Mutating a minibinder against a bacterial DUF2190 family protein

The target is a bacterial DUF2190 family protein, or possibly one domain of it. The site combines an exposed strand edge near its C-terminus with neighboring loops rich in aromatic and aliphatic side chains. The binder is a 75-residue miniprotein.

Target sequence: MSLMKSEVDFANDVFKIVLMNNAYVFDQDAHAGLSDISASVLADGNGYVTGTLVLVGVTQDDVNDRGEAEFDDFEWTASGGSIGPANGAIIYDDTHTSDRIIGYIDFGSAQTATDGGTFKIANVKVRTT

Starting binder: QDVTIRAQLFLFYDEDGNRLIYEFARDQNGNLIPRAAITNLDTGEIVEIPAIDVPDPLTDEQREELLRLYREARQ

This is the structural model for those sequences.
């Protein structure tokens, strides 16, 4: 029996995005899924909830050995208070029970969108080659 | 006040065929955020590395450098 590769399917799966609260400390031990980091997700409120990424394009080109999944920009609009401080974002696959993390984006510093402003994660493309 | 983070994610493979993602980001002024990560989609391991700015598409040389950084960070 060959070793099973990850079940993540960029064309057909549903991908979610969350902000990590400023107390989150990256732990280099395995972070396979949402359950490993869920306690550090920014609390819902002020217009922040878990986001769903919108797939806008998929290509697969075996001849050129290139694939791409492109998601639309994602943003939250702060209302009733600020969104943040957040020190990072996590993208995960919400289709399978594993909730596999596919990306960790370190912001390098705490980020806050103030009331009436937006918190935007742009240019989310997963590219091969 | 608004926040904009511009993320890029590149999928590549290690010698065992594991699917790896290199994820890095720029702030709203286009400045490279100096910390980045590599995520192994098959094991769930995530490691932080210093960000390297890479073209689209990834060159063979940059893919090999990312693999080296990944192996070193897994210590």
């Amino acid at each position: 029996m060959s070793l099973m590769k990850s079940e993540v399917d960029f064309a057909n799966d549903v991908f979610k995005i969350v902000l990590m609260n400023n107390a989150y400390v990256f732990d280099q031990d395995a972070h396979a899924g949402l359950s490993d980091i869920s306690a550090s997700v920014l609390a819902d409120g002020n217009g922040y909830v878990t986001g769903t990424l919108v797939l806008v394009g998929v290509t697969q080109d075996d001849v050129n050995d290139r694939g791409e999944a492109e998601f639309d920009d994602f943003e939250w609009t702060a209302s009733g208070g600020s969104i943040g401080p957040a020190n990072g974002a996590i993208i995960y696959d919400d289709t399978h029970t594993s909730d596999r993390i596919i990306g960790y984006i370190d912001f390098g510093s705490a980020q806050t969108a103030t009331d009436g402003g937006t918190f935007k994660i742009a240019n989310v493309k997963v590219r091969t080659t | 006040q608004d926040v904009t983070i511009r993320a890029q994610l590149f999928l590549f493979y290690d010698e065992d065929g594991n699917r790896l993602i290199y994820e890095f980001a720029r702030d709203q002024n286009g400045n490279l955020i100096p910390r980045a990560a590599i995520t192994n989609l098959d094991t769930g391991e995530i490691v932080e590395i210093p960000a390297i700015d890479v073209p689209d598409p990834l060159t063979d040389e940059q893919r090999e450098e990312l693999l080296r950084l990944y192996r070193e960070a897994r210590q």

All structures and outcomes here are computed, so real binding may differ. Each candidate mutates the baseline, meaning the best design so far. Mutated positions always belong to the binder, and the partners they touch belong to the target.

The first candidate changes leucine 41 to proline and isoleucine 46 to alanine. Leu41 rests against target Phe10 and Ile102, and Ile46 against Phe26, His31, Ile101 and Tyr104. Introducing these is predicted to lower binding sharply. Neither replacement keeps a steady contact and the binder shifts, probably because two hydrophobic anchors go at once.

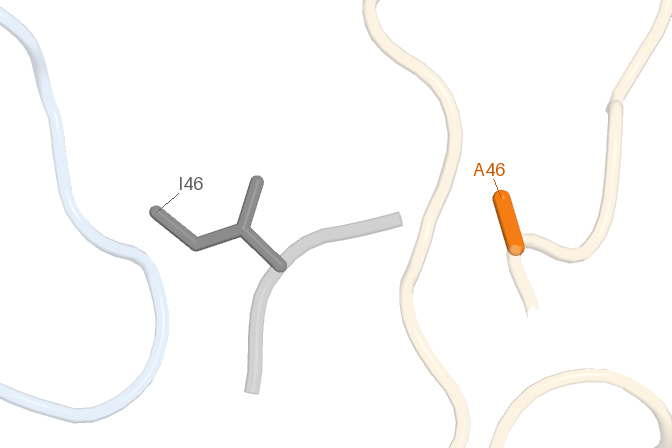
Isoleucine 46 to alanine, with the old binder laid onto the new pose, the old side chain gray and the new orange; target residues, blue elsewhere, are too distant to draw. Throughout, dashed lines are the polar contacts of just the one model drawn; a bond that most other predictions lack is treated as absent in the text.

Next come isoleucine 5 to tryptophan and glutamine 8 to isoleucine. Ile5 touches target Phe107 and Ile121, while Gln8 grazes Asn123, Lys125 and Arg127. For this variant, predicted affinity falls. Trp5 adds contact with Gln111 and Ile8 meets Lys125, but binder Val3 loses Gln111. The bulky indole may displace its neighbors, or isoleucine may suit its polar surroundings poorly.

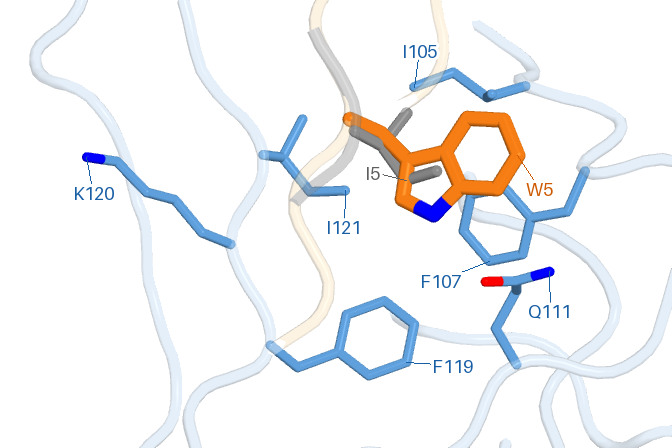
Isoleucine 5 to tryptophan, with target Phe107, Gln111 and Ile121.

Now take glutamine 1 to serine and glutamate 48 to glutamine. Gln1 holds target Thr114 through backbone hydrogen bonds and packing, and Glu48 lies against Phe26 and Tyr104, near Asp106. So, against the baseline, this variant is predicted to bind tighter, and both mutations carry forward. Ser1 keeps the backbone bonds, and Gln48 hydrogen-bonds to Asp106. Replacing a repulsion between acids with a hydrogen bond is the likelier explanation.

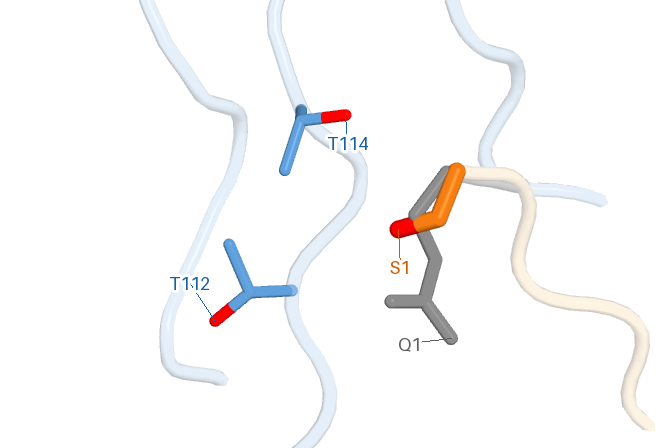
Glutamine 1 to serine, with target Thr112 and Thr114.

Another candidate pairs leucine 11 to lysine with glutamine 48 to isoleucine. Leu11 sits against target Thr128, and Gln48 has its bond to Asp106. If these go ahead, the baseline is expected to be by far the better binder. The variant cannot be placed reliably, so contacts offer no explanation, though lysine may dislike a partly nonpolar spot and isoleucine cannot bond to the aspartate.

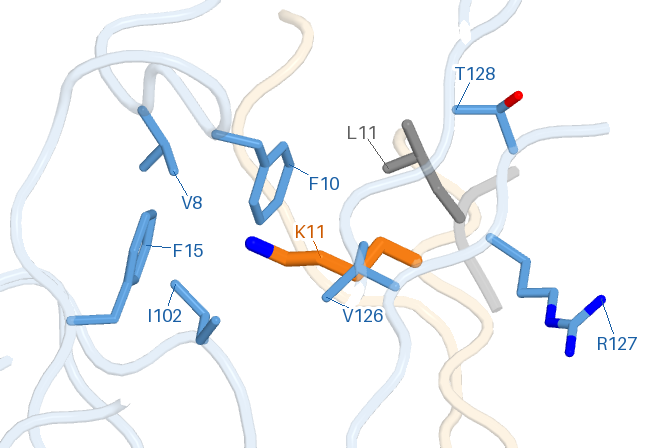
Leucine 11 to lysine, laid onto the earlier pose, with target Val8, Phe10, Val126 and Thr128.

Then we have leucine 11 to tryptophan and valine 47 to leucine. Leu11 pairs its backbone with target Arg127 and Thr129, and Val47 touches Gln28. Introducing them should lower modelled binding. Trp11 reaches Gly67 but gives up the Thr129 bond, while Leu47 still meets Gln28. The large ring may loosen this end of the strand pairing.

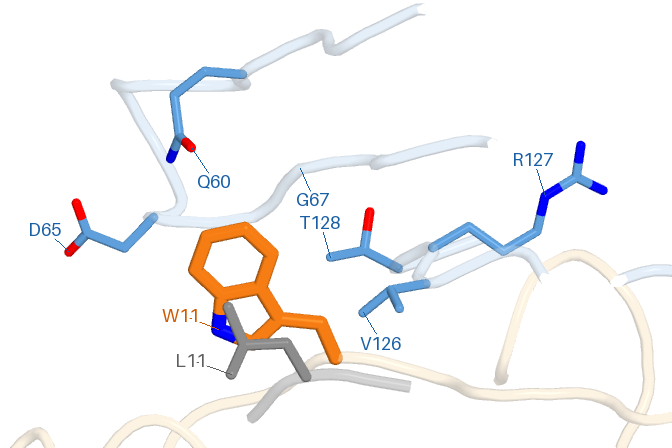
Leucine 11 to tryptophan, with target Gly67, Arg127 and Thr128.

Consider serine 1 back to glutamine, with isoleucine 5 to alanine. Ser1 bonds to target Thr114, and Ile5 spans Phe107 and Ile121. Computed affinity for this variant drops relative to the baseline. Gln1 keeps the backbone bonds, but Ala5 no longer reaches Ile121, which suggests an underfilled hydrophobic patch.

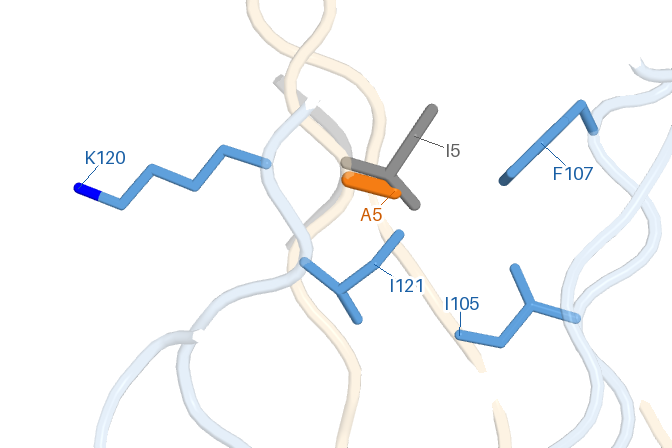
Isoleucine 5 to alanine, with target Phe107 and Ile121.

The next mutations are valine 3 to leucine and threonine 39 to isoleucine. Val3 nestles among target Gln111, Thr112, Ala113 and Phe119, and Thr39 touches Ile102. Compared with the baseline, the variant is predicted to bind far more weakly. No dependable binding arrangement emerges. Both side chains grow, so crowding at either spot is plausible but unproven.

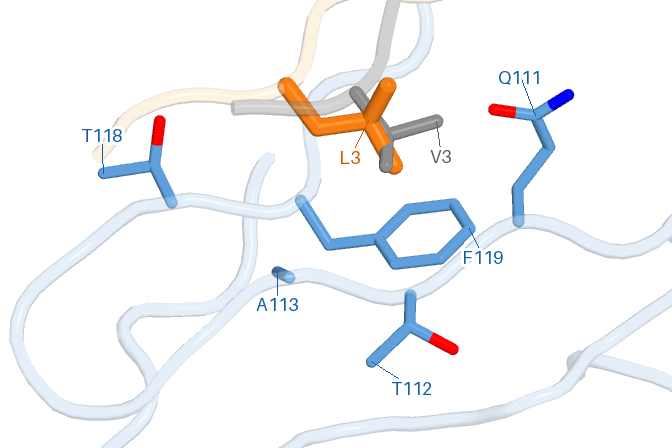
Valine 3 to leucine, with target Gln111, Thr112, Ala113 and Phe119.

Aspartate 2 to threonine comes with leucine 9 to glycine. Asp2 bonds to the backbone of target Thr118, and Leu9 leans on Val126. With these in place, the baseline is predicted to win by a wide margin. Thr2 still bonds to Thr118, and Gly9 keeps its backbone pairing but loses Val126. Glycine probably costs both packing and strand rigidity.

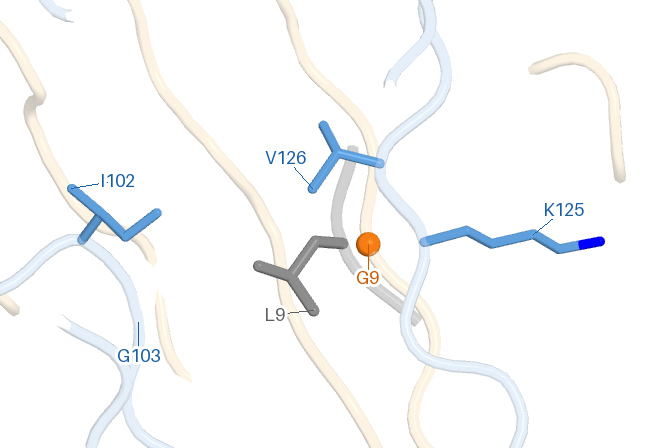
Leucine 9 to glycine, with target Ile102, Lys125 and Val126.

Next are arginine 19 to lysine and valine 47 to alanine. Arg19 bonds to the backbone of target Val8, and Val47 touches Gln28. Introducing these should leave predicted binding about intact, and the baseline stays. Lys19 only brushes Glu7, and Ala47 hardly reaches Gln28. The lost contacts may be minor, or offset by new ones, such as binder Arg74 bonding to Gln28.

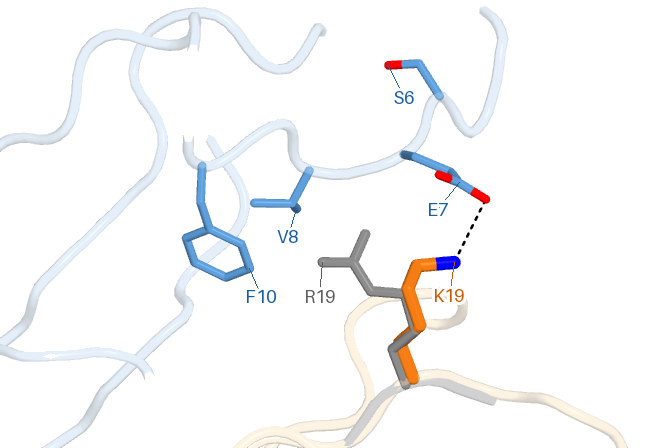
Arginine 19 to lysine, with target Glu7, Val8 and Phe10.

Another candidate has asparagine 40 to arginine and glutamine 48 to arginine. Asn40 skims target Arg100, while Gln48 contacts Phe26, Tyr104 and Asp106. Predicted affinity stays roughly level, so neither is kept. Arg40 finds no stable partner, and Arg48 forms a salt bridge with Asp106 but leaves Tyr104. The charge pair seems to offer little beyond the neutral hydrogen bond.

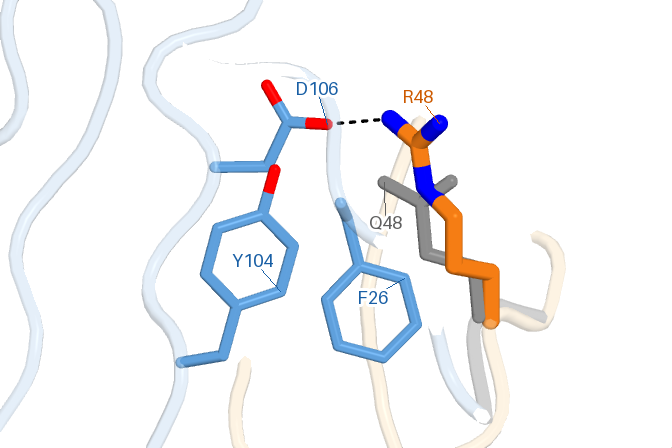
Glutamine 48 to arginine, with target Phe26, Tyr104 and Asp106.

Now try asparagine 18 to glutamine and alanine 25 to leucine. Asn18 has no regular partner, and Ala25 just reaches target Ile105. So, versus the baseline, the variant binds much more weakly in the prediction. Gln18 stays clear of the target. Leu25 presses on Ile105, but binder Ala7 loses that contact and backbone bonds to target Arg127 and Thr129 disappear. Leucine may wedge the surfaces apart.

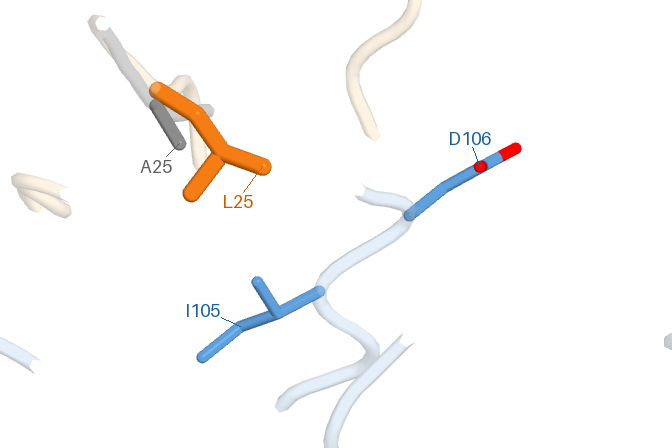
Alanine 25 to leucine, with target Ile105 and Asp106.

Glutamate 23 to aspartate is combined with valine 47 to alanine. Glu23 lies along target Gly103 and Tyr104, bonding to the latter's backbone, and Val47 touches Gln28. If these go ahead, the baseline is expected to be about matched, so it remains. Both shorter side chains shed packing, but Asp23 keeps the hydrogen bond, perhaps the more useful interaction.

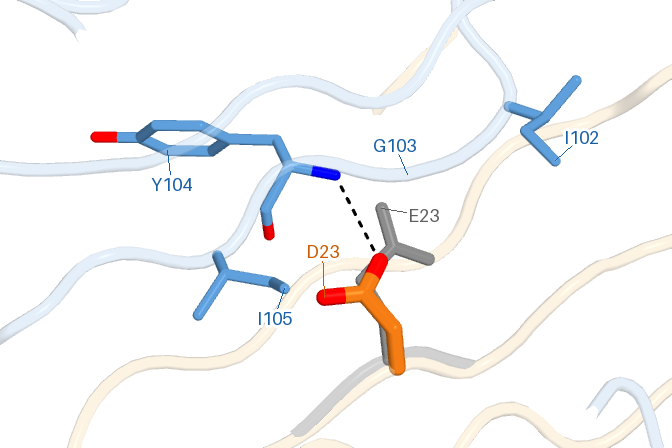
Glutamate 23 to aspartate, with target Gly103, Tyr104 and Ile105.

Then come isoleucine 5 to tyrosine and proline 57 to glutamate. Ile5 covers target Phe107 and Ile121, while Pro57 has no lasting contact. Introducing these is predicted to raise binding, and this becomes the baseline. Tyr5 keeps both partners and hydrogen-bonds to Gln111, while Glu57 forms a salt bridge with Arg66 and touches Thr129. Tyrosine may fit where the wider tryptophan struggles, but the salt bridge could equally explain the gain.

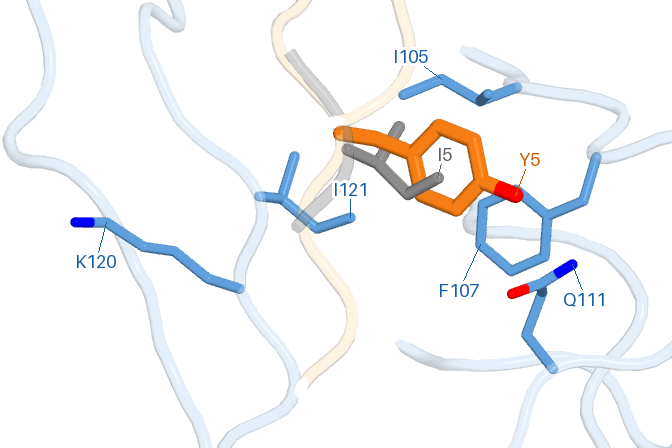
Isoleucine 5 to tyrosine, with target Phe107, Gln111 and Ile121.

Next, take glutamine 8 to glutamate and alanine 37 to threonine. Gln8 sits loosely by target Asn123, Lys125 and Arg127, and Ala37 grazes Tyr104. For this variant, computed affinity rises, and both mutations carry forward. Glu8 bonds to Asn123 and forms a salt bridge with Arg127, while Thr37 lies against Tyr104 and bonds to its backbone. Both plausibly help by firming up marginal contacts, although binder Tyr5 loses its Gln111 hydrogen bond.

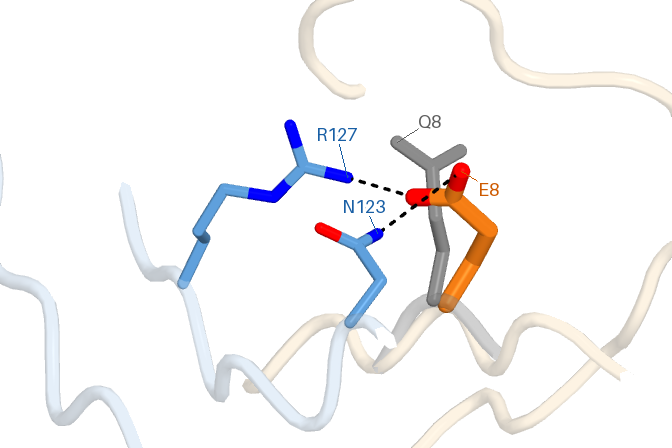
Glutamine 8 to glutamate, with target Asn123 and Arg127.

Threonine 4 to glutamine is paired with isoleucine 21 to tyrosine. Thr4 touches target Lys120, and Ile21 touches Phe10. Set against the baseline, the variant is predicted to bind far more weakly. Gln4 keeps Lys120 and Tyr21 adds Ile102, but the binder shifts and its Leu9 loses Ile102. The ring probably intrudes on an already filled hydrophobic cluster.

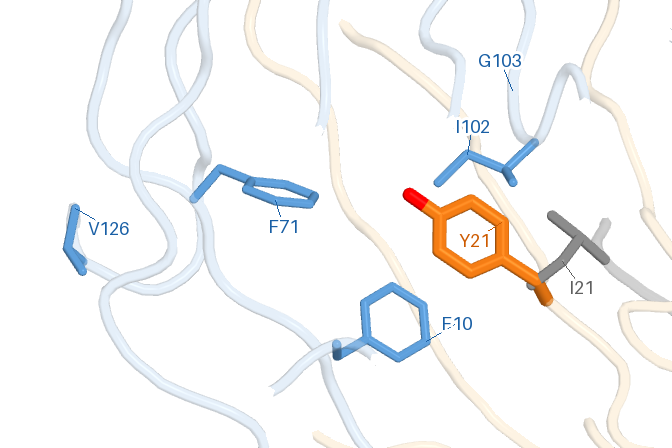
Isoleucine 21 to tyrosine, with target Phe10, Phe71, Ile102 and Val126.

Consider arginine 19 to tyrosine and aspartate 42 to histidine. Arg19 lies against target Glu7 and bonds to the Val8 backbone, while Asp42 brushes Arg100. If these go ahead, the baseline is expected to remain the better binder. Tyr19 meets Lys5 instead, and His42 only skims Ser6 and Arg100. Since lysine at 19 also loses the Val8 bond with little effect, the cause may be the loss of favorable charges near Glu7 and Arg100.

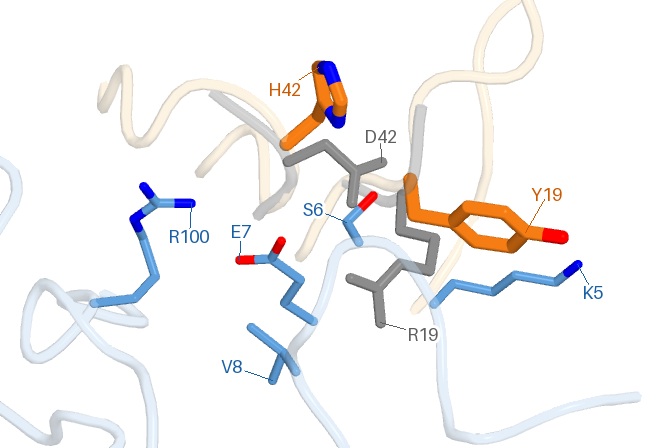
Arginine 19 to tyrosine and aspartate 42 to histidine, with target Lys5, Ser6, Glu7, Val8 and Arg100.

Now we have threonine 39 to alanine and glutamine 48 to leucine. Thr39 bonds to the backbone of target Ile102, and Gln48 to Asp106. Introducing these is predicted to lower binding. Ala39 still touches Ile102, and Leu48 contacts Phe26 and Tyr104, but both side-chain hydrogen bonds vanish. Nonpolar contact apparently does not make up for them.

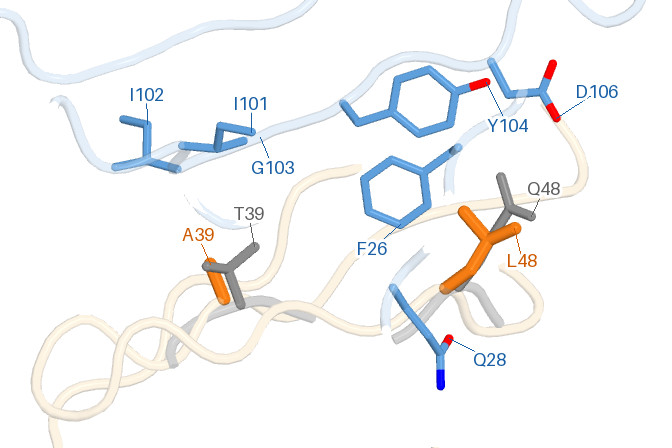
Glutamine 48 to leucine and threonine 39 to alanine, with target Phe26, Ile102, Tyr104 and Asp106.

Another candidate changes threonine 4 to valine and leucine 9 to alanine. Thr4 touches target Lys120, and Leu9 sits among Ile102, Val124 and Val126. For this variant, modelled affinity falls. Val4 scarcely meets Lys120, and Ala9 retains only Val126 of that hydrophobic group. As with glycine, a small residue here probably leaves a gap.

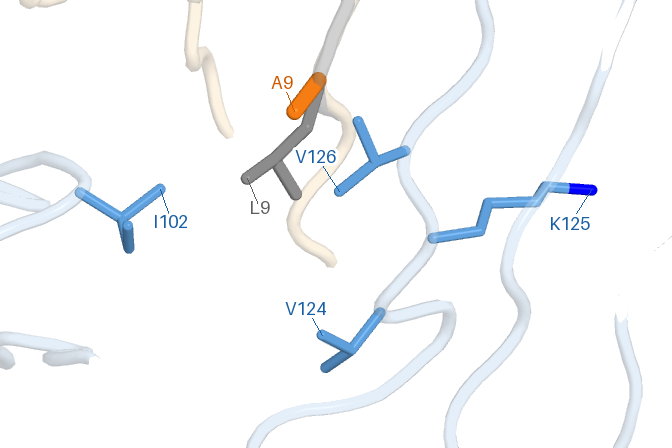
Leucine 9 to alanine, with target Ile102, Val124 and Val126.

The best design overall therefore carries Ser1, Tyr5, Glu8, Thr37, Gln48 and Glu57. It is predicted to bind far better than the start, with a confidently modelled interface.

Final binder: SDVTYRAELFLFYDEDGNRLIYEFARDQNGNLIPRATITNLDTGEIVQIPAIDVPDELTDEQREELLRLYREARQ

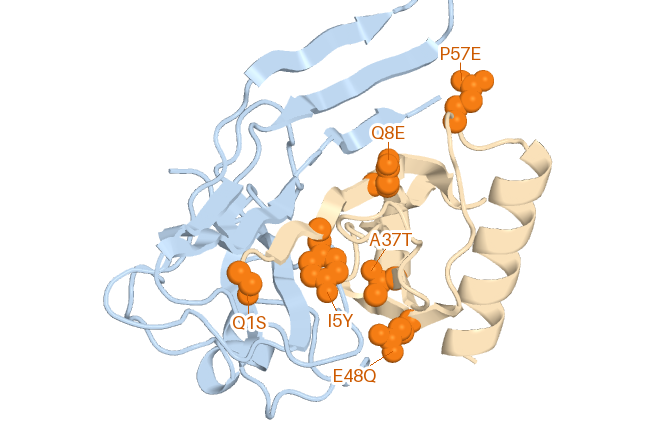
The final complex, with the target pale blue, the binder pale orange and side chains that differ from the start as orange spheres.

Because mutations come in pairs, individual assignments remain inferences. The predictions favor a binder whose first strand pairs with the target backbone from Thr118 to Arg127, backed by snug side chains: valine at 3, tyrosine or isoleucine at 5, and leucine at 9 and 11. Binder Ile21, Leu41 and Ile46 add hydrophobic cover around target Phe10, Ile102 and Phe26.

Around that core, they favor matched polar partners: glutamates at binder positions 8 and 57 for target Arg127 and Arg66, threonines at 37 and 39 for the backbone of target Tyr104 and Ile102, and glutamine or arginine at 48 for target Asp106. Binder position 47 tolerates alanine, and 23 tolerates aspartate. The predictions argue against trimming the hydrophobic anchors, adding bulk at binder positions 3, 11, 21 or 25, and facing target Asp106 with an acid or a purely nonpolar side chain.